# Design review: a minibinder for a DUF3293 domain-containing protein

This site on a DUF3293 domain-containing protein from Rhodanobacteraceae mixes hydrophobic, polar and charged side chains across strands, helices and loops. A binder has to cover the greasy parts without leaving the neighbouring polar groups buried and unpaired. All structures and outcomes here are computed predictions, with no experiment behind them.

Target sequence: MDKALLDEFRTTDYLVCLDEVEVAPAHSTIAPGIALPPTSLPSPAPATLAHPWATWASIRIDQSLPESLQTLVGARSWGFITAWNPRSERRVAEDNLTAQRELLTALRSWPEAVIYPAIGIGTNGWSEPSLFIIGLDTAALDALGQRHEQNAYVHGHGNATASLRLLRS

Starting minibinder, 86 residues: MSKVDKYLKKILKDLIEQAGYLTKEQFEEVKKYLKKAIKEAVETLGEKELEKELKKIYFNFQKKIARIGFILLENGEPSTDYVEEV

Modelled complex:
């Protein structure tokens, strides 16, 4: 990975949604990491877009987690990963959506995984929908990131500082 | 094209090219709420404050779309049709 791309990863704001997420009850398994059990599918737009109390926590490379995430994670291992834009190369939205669905499906194969909505937002307007996962170690996260040809992902263990983990040279 | 419509077009294009997780109906609602936020900012703020507010609006909508998209991955029928409309 060249220095410019590495700097982009290091200056990115890695945001985790901490608020309760309304999902269709029959299909959701995110309840353990979200305070409320799954509910009926949300209204198409107004309730979701108007949700006034969505709370986001920011992760920065080489910094401690904010207190809200420290409390949430406890002593467990965590990762911030995506299937968006393999090799840091933009592609058509349908391919990104398909890959992200595959990533989420794979994560559901680990019942211990607790998954939160996330997004990485770069300084140049680059952003990628992402997933914040508690309860998986770097062996599982490496395999997922490599499967989706990601250059790197962010990880940590308990309250240790957030680290950038490189998957490609 | 109005100043509001110019900002809406630019911001919407950036939002959906990077986070195209919405249903068609939700995309139309995003346009509606985004236009309303931009219009209020344009009508109430000077140029320096406007630039800062537009960045905040963009940042907030990126997060809202990402949250909605996560929900749709599980349960919905996300669409990419609207990406080409912008």
């Amino acid at each position: 990975m060249d220095k410019a791309l590495l700097d982009e990863f290091r200056t990115t704001d890695y945001l985790v949604c901490l608020d309760e997420v309304e999902v269709a009850p029959a299909h959701s398994t995110i309840a353990p990491g979200i305070a409320l059990p799954p509910t009926s599918l949300p209204s198409p737009a107004p309730a979701t877009l108007a949700h006034p109390w969505a709370t986001w926590a920011s992760i920065r490379i080489d910094q401690s987690l904010p207190e809200s995430l420290q409390t949430l994670v406890g002593a467990r291992s965590w990762g911030f990963i995506t299937a968006w834009n393999p090799r840091s190369e933009r592609r058509v939205a349908e391919d990104n959506l398909t890959a992200q669905r595959e990533l989420l499906t794979a994560l559901r194969s680990w019942p211990e995984a607790v998954i939160y909505p996330a997004i990485g937002i770069g300084t140049n307007g680059w952003s990628e929908p992402s997933l914040f996962i508690i309860g998986l170690d770097t062996a599982a996260l490496d395999a997922l990131g490599q499967r989706h040809e990601q250059n790197a992902y962010v990880h940590g263990h308990g309250n240790a500082t957030a680290s950038l983990r490189l998957l490609r040279s | 094209m109005s100043k509001v419509d110019k900002y809406l077009k630019k911001i919407l294009k950036d939002l959906i090219e990077q986070a195209g997780y919405l249903t068609k109906e939700q995309f139309e609602e995003v346009k509606k709420y985004l236009k309303k936020a931009i219009k209020e900012a344009v009508e109430t703020l000077g140029e320096k404050e406007l630039e800062k507010e537009l960045k905040k609006i963009y940042f907030n909508f990126q997060k809202k779309i990402a949250r909605i998209g996560f929900i749709l991955l599980e349960n919905g029928e996300p669409s990419t049709d609207y990406v080409e409309e912008v």

Each round makes replacements in the binder, working from the best design so far.

## Round 1: Gln26 to Met and Ala66 to Arg

Binder Gln26 rests against target Ala45, and Ala66 against target Ile119. In this variant, the predicted interaction is greatly weakened. No reliable pose emerges. Arginine may be too bulky for the alanine's space, though its effect cannot be separated from the methionine's. The starting design stays.

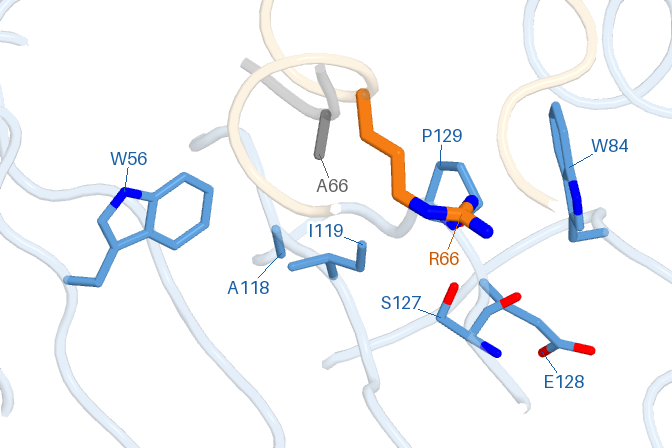
Ala66 to Arg is laid onto the earlier pose, with the old side chain gray, the new one orange, and target residues including Ile119 and Pro129 blue. Here and below, any dashes link polar atoms that lie close in one sampled model; the text goes by what most predictions agree on, which may be fewer bonds.

## Round 2: Ile71 to Val and Glu74 to Asp

Binder Ile71 touches target Pro42, while Glu74 lies against target Leu104 and forms a salt bridge with Arg108. Shortening both side chains impairs predicted binding. Val71 has no steady contact, and Asp74 keeps the salt bridge but leaves Leu104, so lost packing is the likely cost. Neither is kept.

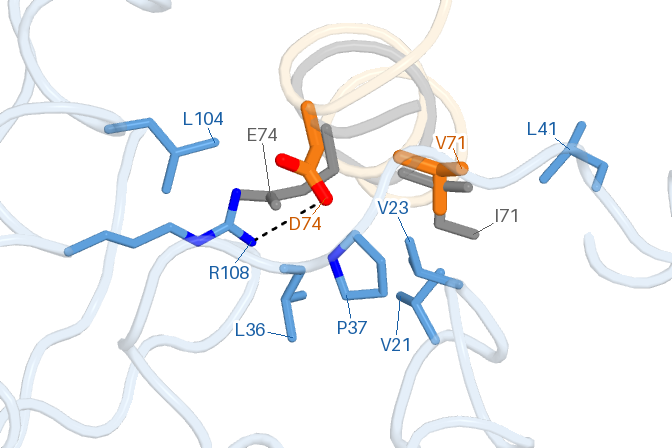
Ile71 to Val and Glu74 to Asp are shown with target Leu41, Leu104 and Arg108.

## Round 3: Phe59 to Pro and Leu73 to Glu

In the binder's third helix, Phe59 covers target Leu15 and Ile121, and Leu73 meets target Gln100, Arg101 and Leu104. Against the best design so far, the variant's predicted binding is judged far worse. It cannot be placed with confidence. Proline may disrupt the helix, and glutamate may bring charge into a spot suited to hydrocarbon. Both are dropped.

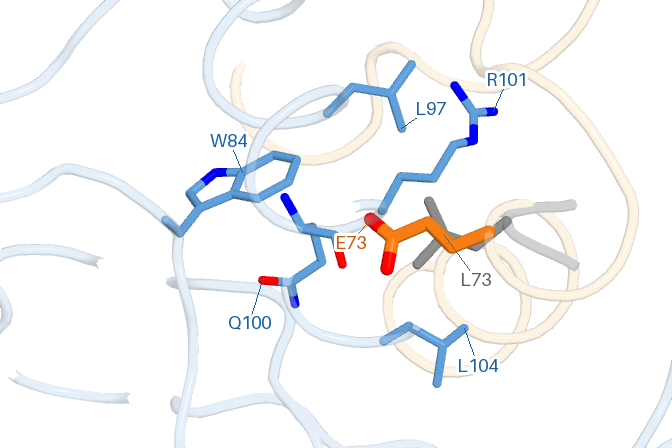
Leu73 to Glu is laid onto the earlier pose near target Gln100, Arg101 and Leu104.

## Round 4: Arg67 to Glu and Glu74 to Asn

Binder Arg67 lies against target Cys17, and Glu74 engages target Leu104 and Arg108. With these replacements, the modelled interaction is weakened. The binder shifts, Glu67 only grazes target Ala54 and Trp56, and Asn74 hydrogen-bonds to Arg108. Trading a salt bridge and packing for a neutral hydrogen bond may contribute, as may the charge reversal at position 67. The starting design stays.

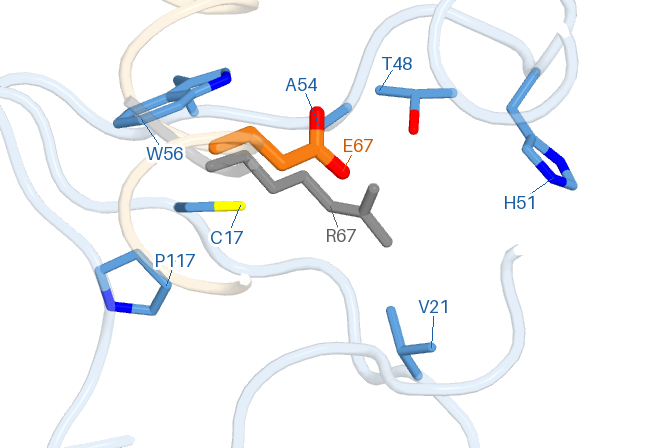
Arg67 to Glu is shown with target Cys17, Ala54 and Trp56.

## Round 5: Phe59 to Lys and Lys64 to Leu

Binder Phe59 sits on target Leu15 and Ile121, and Lys64 hydrogen-bonds to the backbone of target Leu49. This pair improves predicted binding. In a shifted pose, Lys59 still touches Ile121 and forms a salt bridge with target Asp13, while Leu64 settles against target Leu41 and Trp53. Binder Tyr33 leaves Leu49.

Lysine plausibly suits position 59 because its hydrocarbon stem can pack while its tip reaches the acid, and leucine offers a nonpolar partner to a nonpolar patch. Either could drive the gain, and both are carried forward.

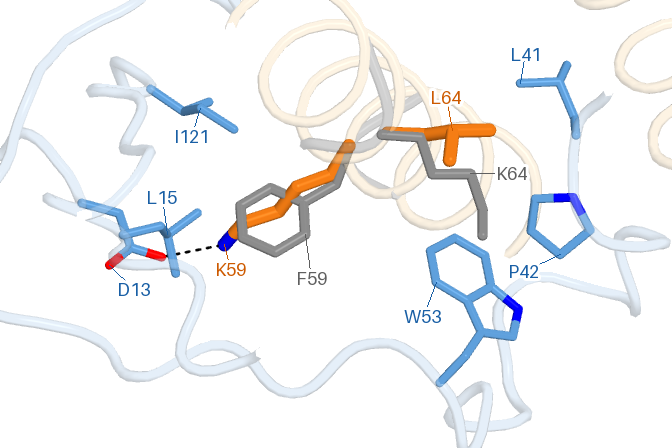
Phe59 to Lys and Lys64 to Leu are shown with target Asp13, Leu41, Trp53 and Ile121, the old binder laid onto the new pose.

## Round 6: Gln18 to Ile and Ile68 to Val

Binder Gln18 hydrogen-bonds with target Trp84, Gly125 and Ser127 and leans on Trp126. Binder Ile68 touches target Leu41. The variant's computed binding is judged far worse than that of the best design so far. Neither new residue holds a contact, and the shifted pose brings binder Lys13 near the like charge of target Arg90. Isoleucine's side chain cannot hydrogen-bond, which probably contributes. Both are dropped.

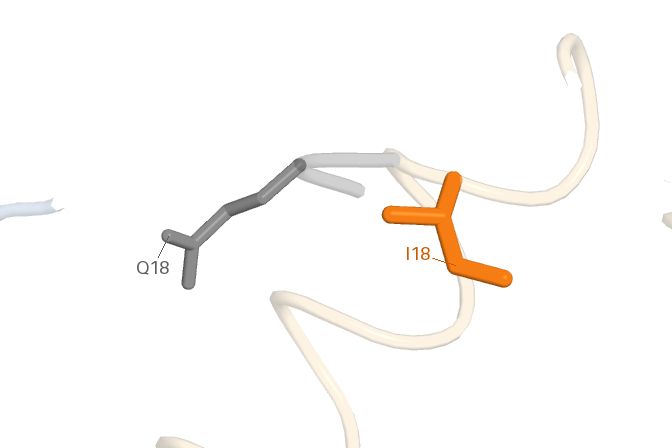
Gln18 to Ile is shown with the old binder laid onto the new pose and no target residue close enough to draw.

## Round 7: Gln18 to Ile and Leu64 to Phe

Binder Gln18 starts with the same hydrogen bonds, and Leu64 lies against target Leu41 and Trp53. Here the predicted interaction is greatly weakened. The pose moves, Phe64 meets target Pro37 and Trp53, and Ile18 again finds no steady partner. The repeated loss points toward the glutamine, although it is never replaced alone. Neither replacement is kept.

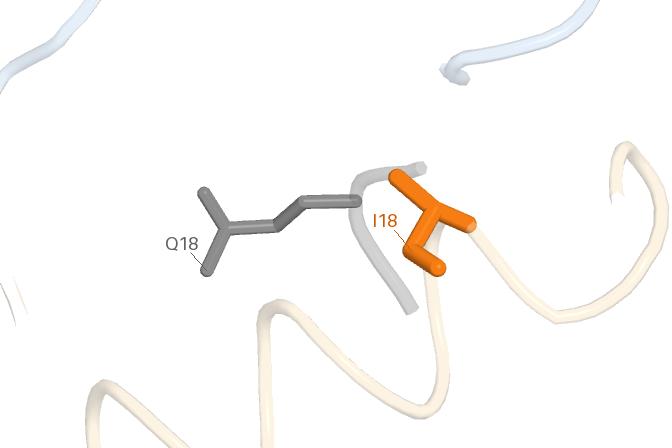
Gln18 to Ile appears with the old binder laid onto the new pose, with no target residue in drawing range.

## Round 8: Ile71 to Glu and Leu73 to Ile

Binder Ile71 now has no steady contact, while Leu73 meets target Gln100, Arg101 and Leu104. Together these replacements improve predicted binding. Ile73 keeps those partners and adds target Leu97, and Glu71 stays free. As the pose adjusts, binder Glu17 pairs with target Arg90, Ala66 reaches target Pro129 and Leu72 reaches Leu97. Binder Gln18 loses some hydrogen bonds, and binder Tyr21 leaves Pro129.

Isoleucine may fit the target helix better, and glutamate may suit an exposed position. Both are carried forward.

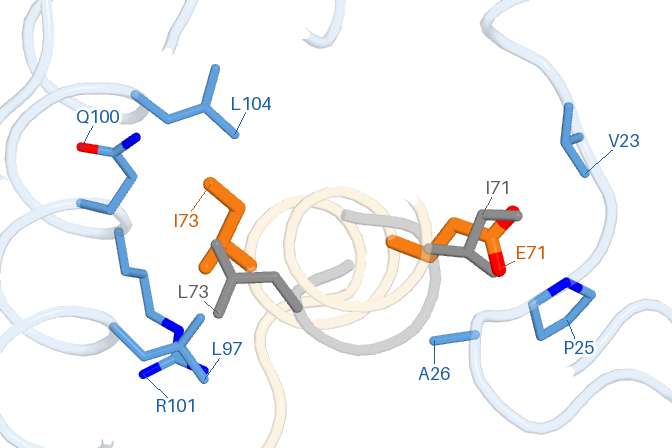
Leu73 to Ile and Ile71 to Glu are shown with target Leu97, Gln100, Arg101 and Leu104.

## Round 9: Pro78 to Leu and Thr80 to Gly

In the binder's tail, Pro78 has no steady contact and Thr80 only brushes target Glu94. Predicted binding is judged about equivalent to the best design so far. In a shifted pose, Leu78 lies against target Leu97 and Arg101, and Gly80 holds no contact. A more flexible tail may offset the added packing. The round 8 design stays.

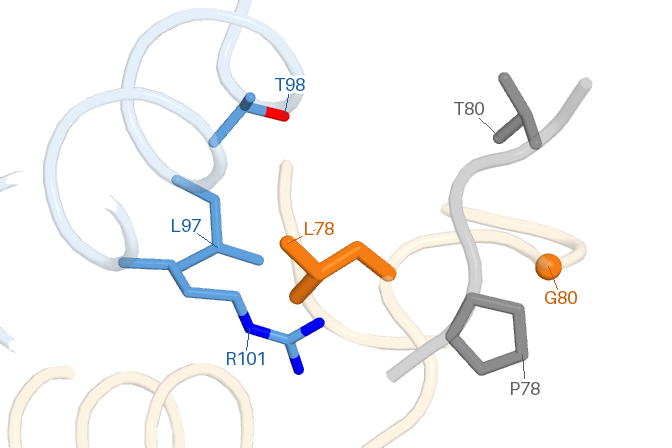
Pro78 to Leu and Thr80 to Gly are shown with target Leu97, Thr98 and Arg101, the old binder laid onto the new pose.

## Round 10: Ala19 to Phe and Leu72 to Lys

Binder Ala19 has no steady partner, and Leu72 touches target Leu97. In this variant, the modelled interaction is roughly preserved. The pose shifts, Phe19 reaches target Ile119 and Pro129, and binder Gln18 gains hydrogen bonds. However, binder Ala66 leaves Pro129, and Lys72 merely skims target Arg101. Gains and losses may cancel, and neither replacement is kept.

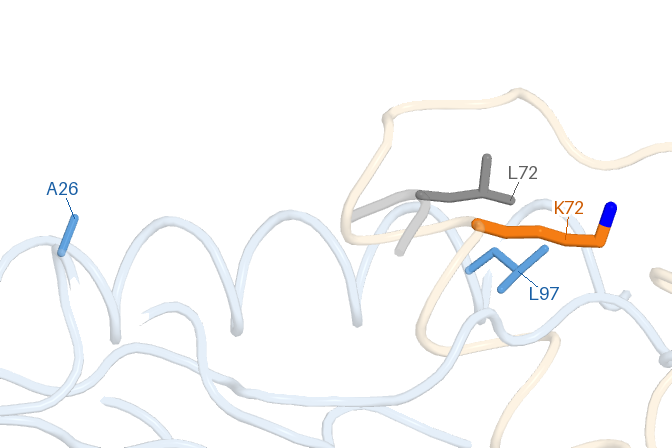
Leu72 to Lys is shown with target Ala26 and Leu97.

## Round 11: Tyr33 to Ser and Glu53 to Phe

Neither binder residue has a steady target contact. Replacing them severely impairs predicted binding. Ser33 grazes target Leu49, Phe53 meets target Ala50, and the shift takes binder Lys63 off target Leu15. These contacts do not readily explain so large a loss. Both are dropped.

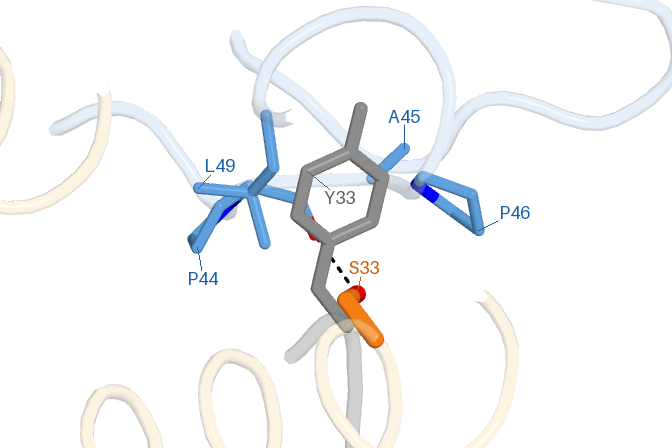
Tyr33 to Ser is shown with target Pro46 and Leu49, the old binder laid onto the new pose.

## Round 12: Tyr33 to Gln and Asn60 to Phe

Binder Tyr33 and Asn60 both lack steady target partners. Compared with the best design so far, computed binding is judged worse. The pose moves, Gln33 remains free and Phe60 only brushes target Leu36. Both variants lacking Tyr33 lose ground, so it may support the binder's own structure, but neither isolates it. The round 8 design stays.

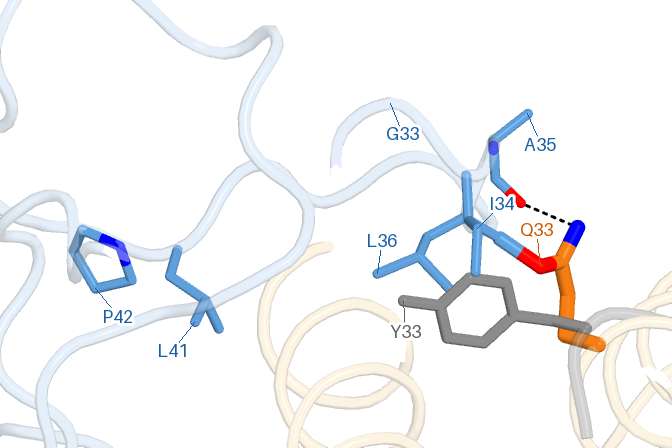
Tyr33 to Gln is shown with target Leu36, Leu41 and Pro42.

## Round 13: Ile57 to Met and Asn75 to Glu

Ile57 and Asn75 sit in the binder's third helix without steady target contacts. With both replaced, the predicted interaction is greatly weakened. Neither new residue engages the target, but as the pose shifts, binder Ala66 leaves target Pro129 and binder Leu72 leaves target Leu97, while other contacts form. The effect appears indirect and its cause is unclear. Both are dropped.

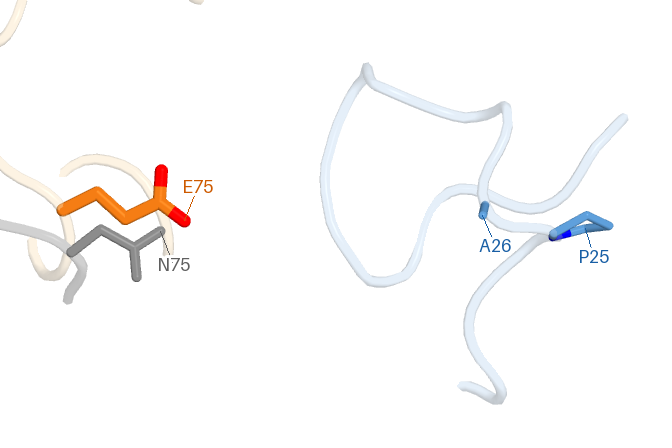
Asn75 to Glu is shown with target Pro25 and Ala26.

## Round 14: Tyr58 to Leu and Lys63 to Ile

Binder Tyr58 lightly touches target Gly125, and Lys63 lies across target Leu15 and Trp56. This pair sharply impairs predicted binding. The pose shifts and Leu58 holds no contact, yet Ile63 retains the lysine's partners, so the contacts leave the size of the loss unexplained. Neither is kept.

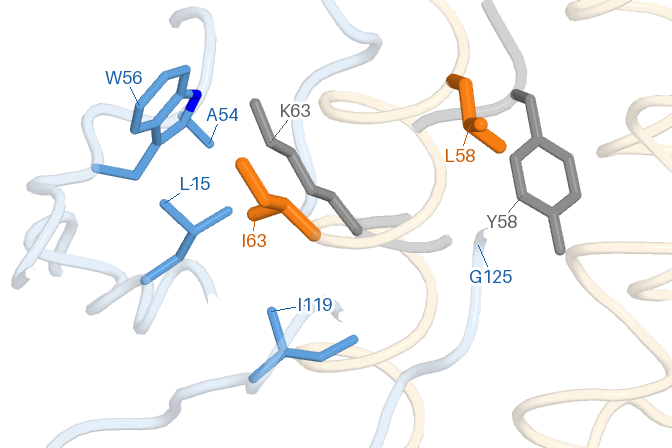
Lys63 to Ile and Tyr58 to Leu are shown with target Leu15, Trp56 and Gly125.

## Round 15: Tyr21 to Met and Glu71 to Val

Tyr21, in a binder loop, nestles against target Trp84, Ala93 and Leu97, while binder Glu71 has no steady contact. Predicted binding is judged far worse than for the best design so far. Met21 retains only Leu97, Val71 stays free, and the shift costs binder Ala66 and Leu72 their contacts with target Pro129 and Leu97. Methionine probably cannot replace the broad aromatic ring, though valine's poor fit to helices may also matter. Both are dropped.

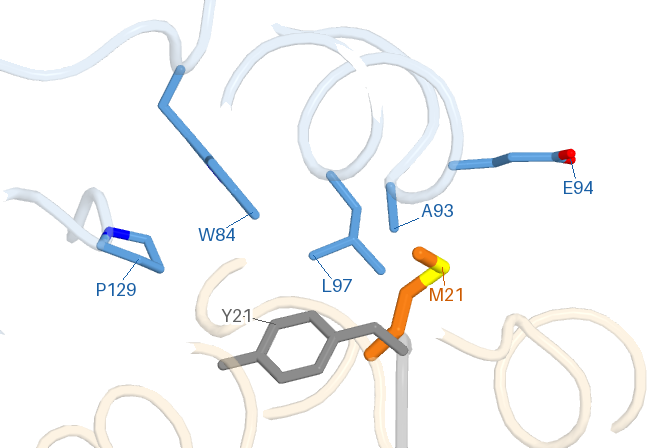
Tyr21 to Met is shown with target Trp84, Ala93 and Leu97.

## What this target wants from a binder

The best design overall comes from round 8 and carries Phe59 to Lys, Lys64 to Leu, Ile71 to Glu and Leu73 to Ile. Its interface is modelled with confidence, and its predicted binding is far better than the starting design's.

Final sequence: MSKVDKYLKKILKDLIEQAGYLTKEQFEEVKKYLKKAIKEAVETLGEKELEKELKKIYKNFQKLIARIGFELIENGEPSTDYVEEV

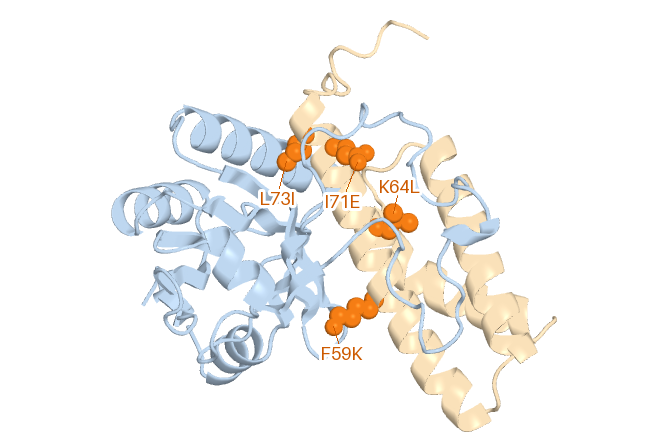
The final complex shows the target pale blue, the binder pale orange, and side chains that differ from the start as orange spheres.

The predictions favor an interface carried mainly by the binder's third helix. Its nonpolar centre places small Ala66 on target Ile119 and Pro129, aromatic Phe70 on target Pro117 and Leu131, and aliphatic Leu72 and Ile73 around target Leu97. The long side chains of binder Lys63 and Arg67 cover target Trp56. Complementary charges flank this centre, with binder Lys59, Glu74 and Glu17 pairing with target Asp13, Arg108 and Arg90 respectively. Outside that helix, the favored binder has a hydrogen-bonding Gln18 facing target Ser127 and an aromatic Tyr21 against target Trp84. Binder Leu64 and Glu71 arrive in improving pairs but have no steady contact in the final pose.

Since every replacement comes paired, the cautions are tentative. The predictions favor avoiding bulk and charge at binder position 66, an acid at 73, a shorter side chain at 74, proline within the third helix, and loss of Gln18 or Tyr21. They also favor care at positions with no steady target contact, where replacements can accompany large losses in predicted binding.